The site on this CENP-V/GFA domain-containing protein from Hyphomicrobiales poses a mixed chemical problem. Its strands, short helix and loops set arginines near acidic side chains, among small residues that leave backbone within reach. A binder has to accommodate both charges and compensate the polar groups it strips of water.

Target sequence: MRIRTGSCLCGAVGYRVEGEPLRVGLCHCADCRKSSGSAFVFFAVWPRRAFSHSGEIATFAGRSFCPACGSRLFCLREDAAEIRLGSLDSPPTDLAGS

Starting antibody Fv: VH: EVQLVESGGGLVQPGGSLRLSCAASGFTYGFTAAHWVRQAPGKGLEWVAYISYNGKDKYYADSVKGRFTISADTSKNTAYLQMNSLRAEDTAVYYCAREYDSGYEVLFVLAYWGQGTLVTVSS VL: DIQMTQSPSSLSASVGDRVTITCRASQSINSFLAWYQQKPGKAPKLLIYSASRLQSGVPSRFSGSRSGTDFTLTISSLQPEDFATYYCQQYIDYPYTFGQGTKVEIK

The two are predicted to dock like this:
Amino acid sequence: MRIRTGSCLCGAVGYRVEGEPLRVGLCHCADCRKSSGSAFVFFAVWPRRAFSHSGEIATFAGRSFCPACGSRLFCLREDAAEIRLGSLDSPPTDLAGS
Amino acid sequence: EVQLVESGGGLVQPGGSLRLSCAASGFTYGFTAAHWVRQAPGKGLEWVAYISYNGKDKYYADSVKGRFTISADTSKNTAYLQMNSLRAEDTAVYYCAREYDSGYEVLFVLAYWGQGTLVTVSS
Amino acid sequence: DIQMTQSPSSLSASVGDRVTITCRASQSINSFLAWYQQKPGKAPKLLIYSASRLQSGVPSRFSGSRSGTDFTLTISSLQPEDFATYYCQQYIDYPYTFGQGTKVEIK
Repeated sequence: MRIRTGSCLCGAVGYRVEGEPLRVGLCHCADCRKSSGSAFVFFAVWPRRAFSHSGEIATFAGRSFCPACGSRLFCLREDAAEIRLGSLDSPPTDLAGS
Repeated sequence: EVQLVESGGGLVQPGGSLRLSCAASGFTYGFTAAHWVRQAPGKGLEWVAYISYNGKDKYYADSVKGRFTISADTSKNTAYLQMNSLRAEDTAVYYCAREYDSGYEVLFVLAYWGQGTLVTVSS
Repeated sequence: DIQMTQSPSSLSASVGDRVTITCRASQSINSFLAWYQQKPGKAPKLLIYSASRLQSGVPSRFSGSRSGTDFTLTISSLQPEDFATYYCQQYIDYPYTFGQGTKVEIK
């Protein structure tokens, strides 16, 4: 089990997640497409208590992003943190085939 | 109010064993991840061991790996450090530290510290 | 392992002085950097987390900043109770590692 870290494009916001995700997925819904600008969002979910971030974030409809550079990073819920895997510092190749 | 109380320190001969305890109270959200940090007399701080909030993940400094075992009773919000094969260089004040964890916000930083318990390893 | 190089090792200052302590990480730690204050015979006390966030109950004369892998703790106007040893510490990955400490003494 390892720490995975992520960050926004400008480096002002960072996060870490501990351990393996609860689940990994792809979402093609309109909200995910419009909020990411991609045809889909590659994401994974960690327990909320396994997640922390640093730096100033802004949030719209539960979707957190860096207000300085706009990078879309994670969605936080009471019991879970959903990470947009494109924001990981290391490519998420170990999560893509699971 | 969060309070951490370490116990179990004392004088022990080289090769001996001690078990440290860190009891916590005042947390509102179950067991919080626990760390042990030690400080040799007149020296700086050295991180020793970690156990995650659910008790499943453990890490050790290389200097203690194989000799020390961290554990927890999450229902009692208590962490333990079993120290075996003690050496003179293990002499230090051992602090228990806990992360901030409100259930909504987790900071992996060492927000709460106990008073420390002295371990002296001497012939 | 991530090495934290702290400077200076010690400094002398007078009440009212502006004090600056620096810490450099051997690799990127984002802003997962904490500053602690420790007085003789006492446990360390968290001052700053996330490089620049002030812990609750810590006086506003303390501040932290980040430039890349360089981090700074500043005390804007040193008070008698601020004479202590200060440590930086990264908490992005295990093992957590501390700087060697900076002792702030009365001049």

All structures and binding effects here are computed, not observed. Numbering runs sequentially along each chain and follows no antibody scheme. Binder residues are marked heavy or light, and each mutant is compared with the template, the best design so far.

Asparagine in place of heavy Asp57, with serine in place of heavy Val106, makes predicted binding stronger. Asp57 sits close to the like charge of target Glu18, whereas the neutral amide rests against it. Ser106 gives up valine's contact with target Arg49 and only grazes target Ser52, whose hydrogen bond passes to the backbone of heavy Tyr104. Relief of repulsion is a plausible cause, though neither substitution is tested alone. This mutant becomes the template.

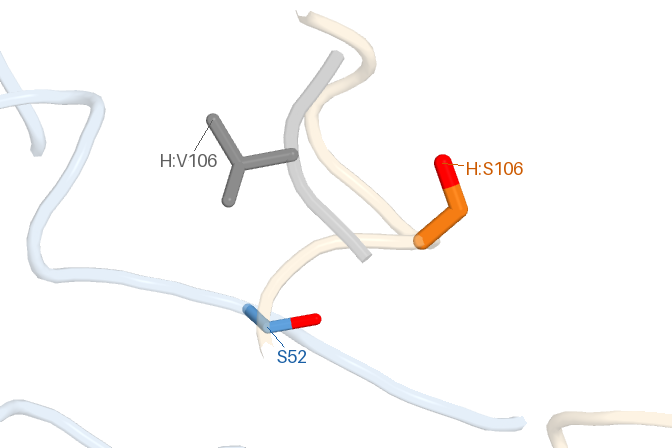
Serine (orange) in place of heavy Val106 (gray) near target Ser52 (blue), with the old binder laid onto the new pose. In every panel, a dashed line is a polar contact in that particular model; the text follows the consensus of the predictions, so the two can differ.

With serine in place of light Asp93, predicted binding goes down sharply. The aspartate, in CDR-L3, forms a salt bridge with target Arg2 and lies against target Ile3. Serine has no charge to offer the arginine and scarcely reaches the isoleucine, which probably accounts for the loss. The template keeps Asp93.

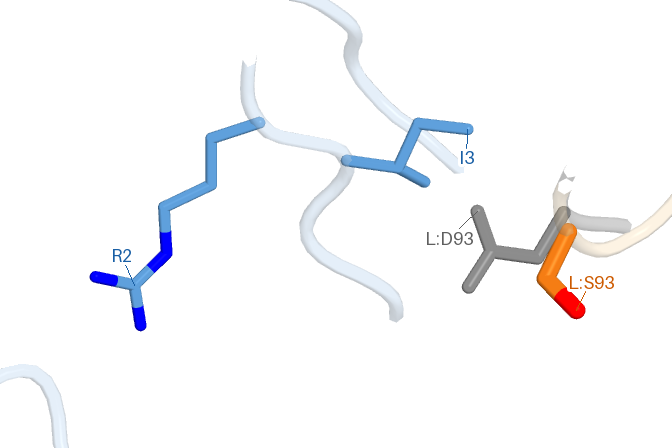
Serine in place of light Asp93, with target Arg2 and Ile3.

If the binder takes arginine in place of heavy Glu99 and proline in place of heavy Ser106, its complex is expected to form far less readily. Neither CDR-H3 residue has much contact with the target in the template, and the mutant has no reliable pose to inspect. Charge reversal or proline's constrained backbone might distort the loop, but the contacts cannot settle this.

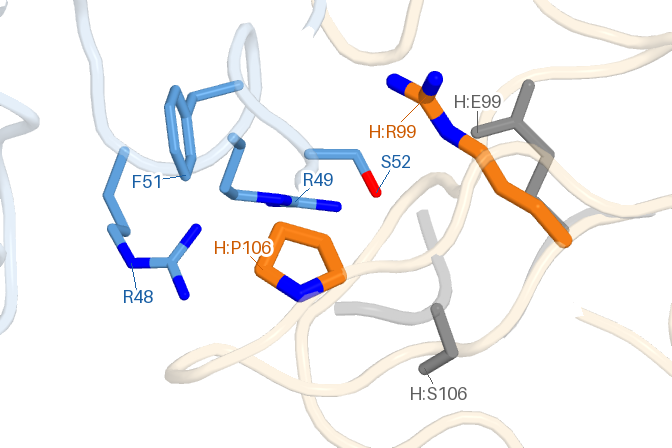
Arginine in place of heavy Glu99 and proline in place of heavy Ser106, laid onto the template's pose beside target Arg48, Arg49, Phe51 and Ser52.

With asparagine in place of light Asp93 and serine in place of light Tyr94, modelled affinity moves steeply downward. In the template, Asp93 pairs with target Arg2, while Tyr94 lies against target Arg2, Ile3 and Glu18 and hydrogen bonds to target Arg16 and Glu18. The mutant's placement is uncertain, but removing both a charge and a well-connected ring probably undermines this CDR-L3 patch.

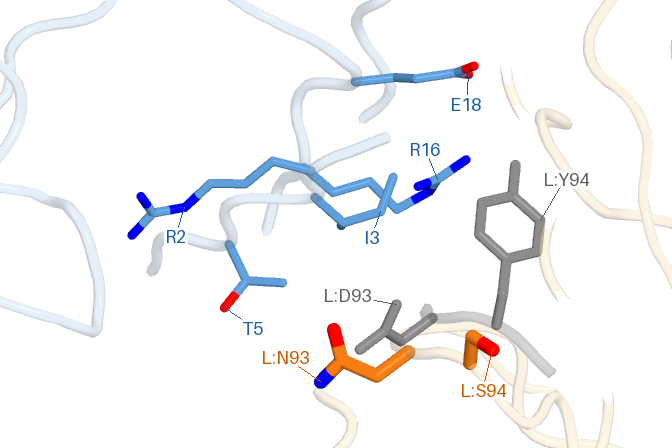
Asparagine in place of light Asp93 and serine in place of light Tyr94, with target Arg2, Ile3, Arg16 and Glu18.

With phenylalanine in place of both heavy Asn57 and light Tyr96, predicted affinity falls a long way. Asn57 touches target Glu18 in the template, and Tyr96 hydrogen bonds to target Arg16. Both substitutions remove a polar group beside a target charge, so either could be costly. No dependable pose emerges, and the template stands.

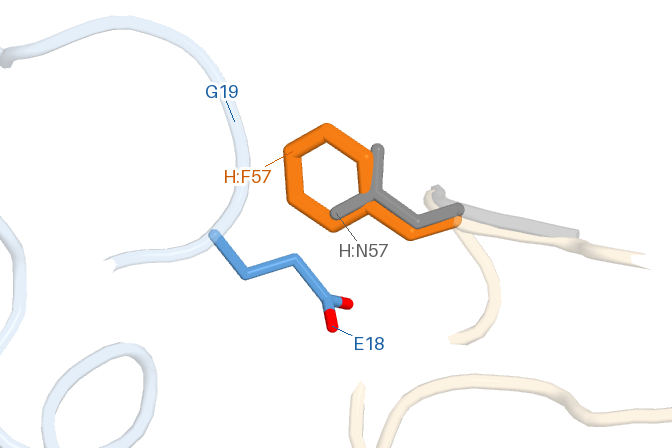
Phenylalanine in place of heavy Asn57, laid onto the template's pose near target Glu18 and Gly19.

Phenylalanine in place of light Ser31 makes computed binding much weaker. This CDR-L1 serine has a backbone hydrogen bond to target Ser54, which gives way to packing against target Ala12 and Ser54. The ring may be too bulky to let the loop sit as before, and its added contact apparently does not repay the lost bond.

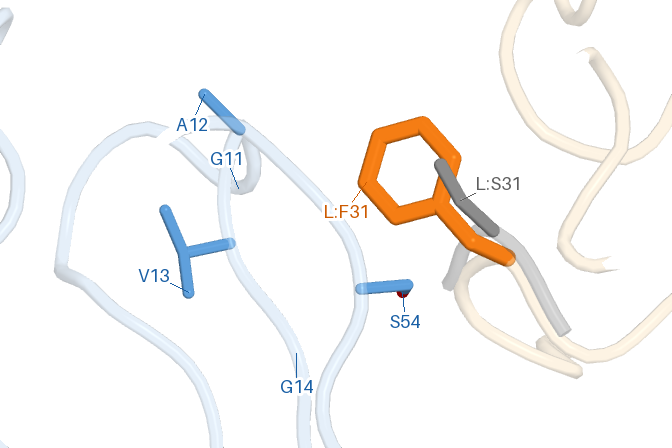
Phenylalanine in place of light Ser31, with target Ala12, Gly14 and Ser54.

With histidine in place of light Asn30, predicted binding goes up. Asparagine simply rests on target Gly14. Histidine keeps that contact and adds hydrogen bonds to target Asp89 and the backbone of target Gly6, while light Arg53 gains a salt bridge with target Glu56. A flat, polar ring seems well suited to lying over glycine while reaching partners around it. His30 joins the template.

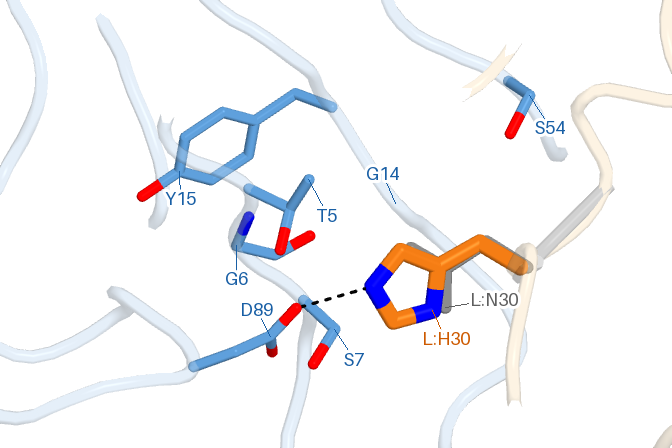
Histidine in place of light Asn30, with target Gly6, Gly14 and Asp89.

If the binder takes threonine in place of heavy Ser106, the complex is predicted to form about as readily. Where serine only brushes target Ser52, threonine leans on target Arg49 and hydrogen bonds to its backbone. Heavy Asp101 gains a salt bridge to that arginine, but heavy Tyr29 loses its backbone bond there and heavy Tyr104 trades contacts. Gains and losses appear to cancel, and the template retains serine.

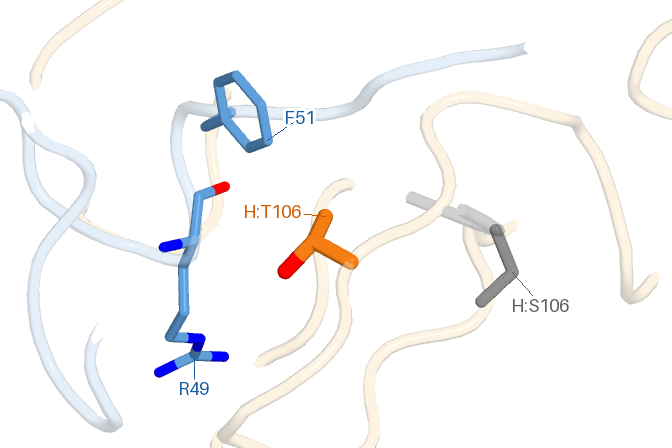
Threonine in place of heavy Ser106 near target Arg49 and Phe51, with the old binder laid onto the new pose.

With arginine in place of heavy Asn57 and glutamine in place of light His30, computed affinity moves far downward. Arg57 turns a hydrogen bond with target Glu18 into a salt bridge. Gln30 keeps histidine's partners and adds a bond to the backbone of target Tyr15. Light Ser31 loses its backbone bond to target Ser54, but the contacts otherwise look favorable and do not explain so large a drop.

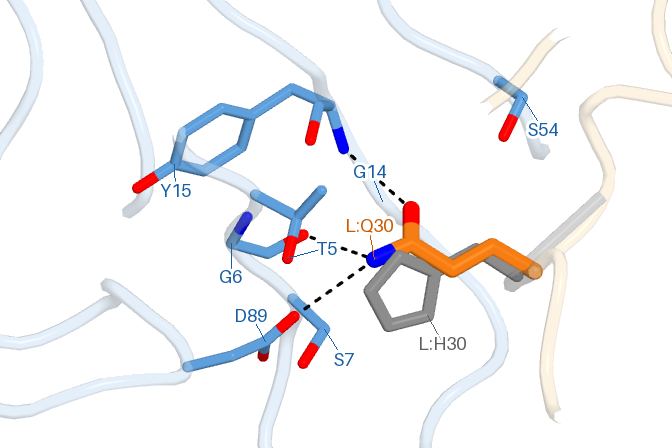
Glutamine in place of light His30, with target Gly6, Gly14, Tyr15 and Asp89.

With tryptophan in place of heavy Phe108 and alanine in place of light Phe32, expected affinity falls greatly. Trp108 keeps the old contacts and adds target Val17. Ala32 makes a backbone hydrogen bond to target Ser54 but abandons the ring's broad coverage of target Gly14 to Arg16 and Ser52 to Ser54. That lost packing is the likelier cause, although tryptophan's share cannot be separated.

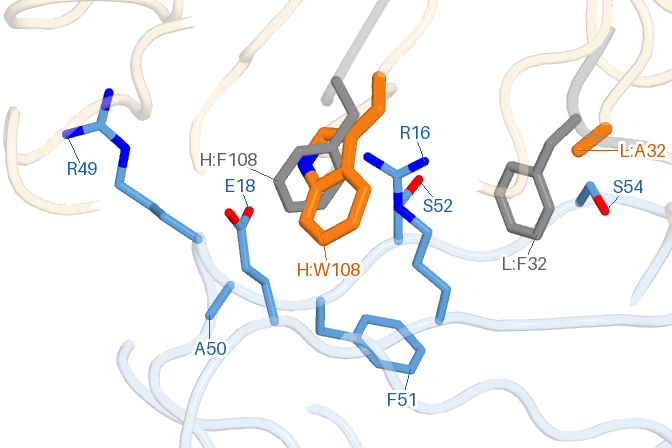
Tryptophan in place of heavy Phe108 and alanine in place of light Phe32, with target Arg16, Phe51, Ser52 and Ser54.

Tryptophan in place of light Ile92 makes modelled binding far weaker. Isoleucine sits against target Thr5, and the indole spreads further, onto target Gly14 and Tyr15. Meanwhile light His30 loses its bond to target Gly6, and the salt bridges from light Asp93 and Arg53 to target Arg2 and Glu56 disappear. The larger residue seems to gain surface by displacing useful polar contacts.

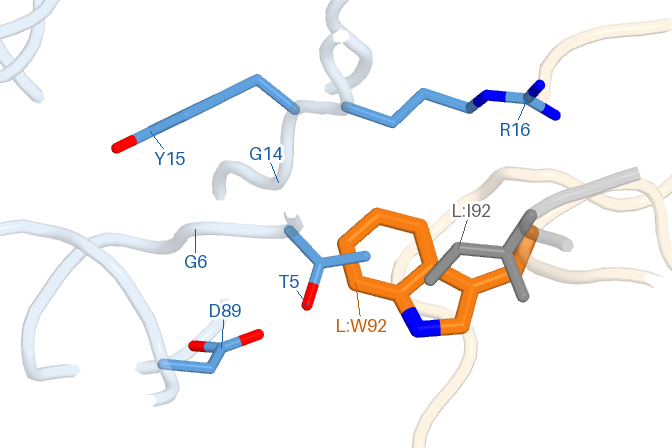
Tryptophan in place of light Ile92, with target Thr5, Gly6, Gly14 and Tyr15.

With asparagine in place of heavy Ser52 and proline in place of heavy Asn57, predicted binding goes down. Heavy position 52 only skims the target with either residue, while proline forfeits the hydrogen bond to target Glu18. Target Arg2 also loses contacts with heavy Tyr59 and light Asp93 and Tyr94, suggesting that the disturbance spreads beyond CDR-H2. Neither substitution is kept.

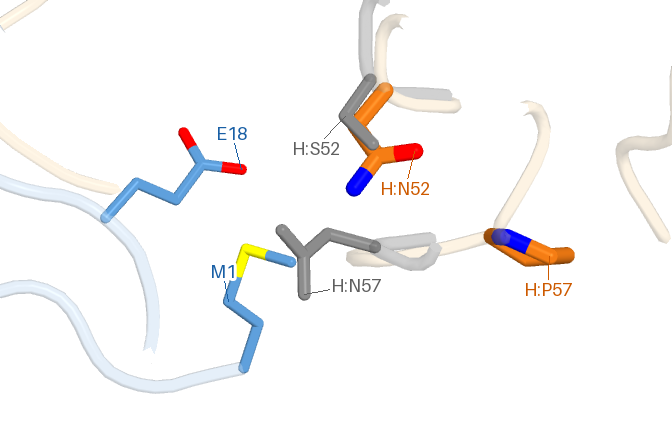
Asparagine in place of heavy Ser52 and proline in place of heavy Asn57, with target Met1 and Glu18.

If the binder takes arginine in place of heavy Ser102, the complex is expected to form about as readily as before. Both residues make only glancing contact with target Arg48, and heavy Glu105 gains a backbone bond to target Ser52. The new charge probably stays too peripheral to matter, and the template is unchanged.

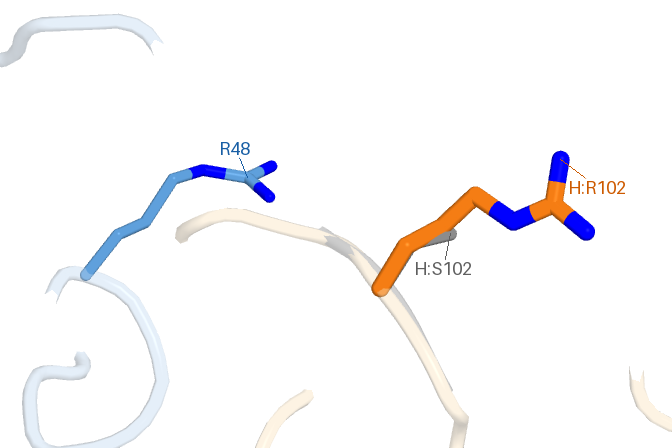
Arginine in place of heavy Ser102, with target Arg48.

With threonine in place of heavy Ser106 and asparagine in place of light Ser50, predicted affinity moves upward. Both serines hardly meet the target. Thr106 rests on target Arg49 and makes a backbone bond to target Ser52, while Asn50, in CDR-L2, bonds to the backbone of target His53 and touches target Ser54. Heavy Asp101 again pairs with target Arg49. Since threonine alone changes little, the gain appears to need Asn50, by itself or in cooperation. Both enter the template.

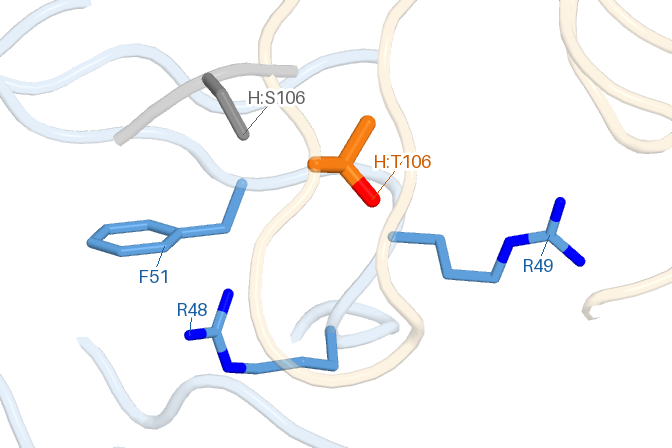
Threonine in place of heavy Ser106 near target Arg48, Arg49 and Phe51, with the old binder laid onto the new pose.

With aspartate in place of heavy Glu99, computed affinity stays about where it was. Neither acid holds a steady contact with the target. Nearby interactions reshuffle, with heavy Glu105 gaining a salt bridge to target Arg48 as heavy Asp101 loses its bridge to target Arg49. The exchange looks even, and Glu99 remains.

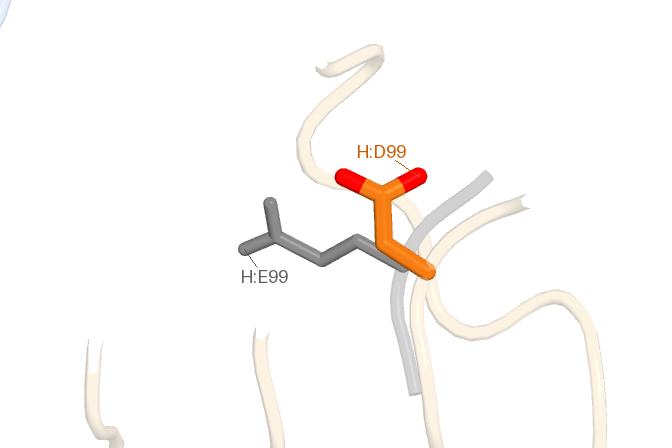
Aspartate in place of heavy Glu99, with no target residue close enough to be drawn.

The best design therefore carries asparagine in place of heavy Asp57, threonine in place of heavy Val106, histidine in place of light Asn30 and asparagine in place of light Ser50. It is predicted to bind far better than the starting Fv, and its interface is modelled with confidence.

Final sequence: VH: EVQLVESGGGLVQPGGSLRLSCAASGFTYGFTAAHWVRQAPGKGLEWVAYISYNGKNKYYADSVKGRFTISADTSKNTAYLQMNSLRAEDTAVYYCAREYDSGYETLFVLAYWGQGTLVTVSS VL: DIQMTQSPSSLSASVGDRVTITCRASQSIHSFLAWYQQKPGKAPKLLIYNASRLQSGVPSRFSGSRSGTDFTLTISSLQPEDFATYYCQQYIDYPYTFGQGTKVEIK

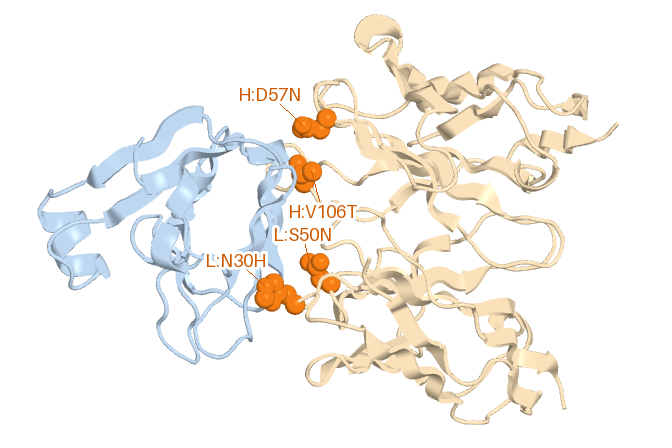
The whole final complex, with the target pale blue, the binder pale orange and the side chains that differ from the start as orange spheres.

The predictions favor an aromatic center surrounded by well-matched polar groups. Light Phe32 and heavy Phe108 cover the strands around target Arg16 and Ser52. Light Tyr94 and Tyr96 offer hydrogen bonds to target Arg16, and light Asp93 supplies an acid for target Arg2. Beside target Glu18, the favored designs have a neutral amide at heavy 57, although that position is only ever changed alongside another. Histidine at light 30 suits the target's accessible backbone, as does asparagine at light 50 when accompanied by threonine at heavy 106. The heavy loops gather around target Arg48 and Arg49, where several arrangements appear about equally good.

The predictions disfavor removing the charge at light 93 and placing bulky rings at light 31 or 92. They also go against the paired substitutions that shrink light Phe32 or Tyr94, strip the hydroxyl from light Tyr96, put proline at heavy 57 or 106, or combine arginine at heavy 57 with glutamine at light 30. Extra contact alone is a poor guide here: the modelled gains come with modestly sized polar side chains that leave the aromatic center and the salt bridge to target Arg2 intact.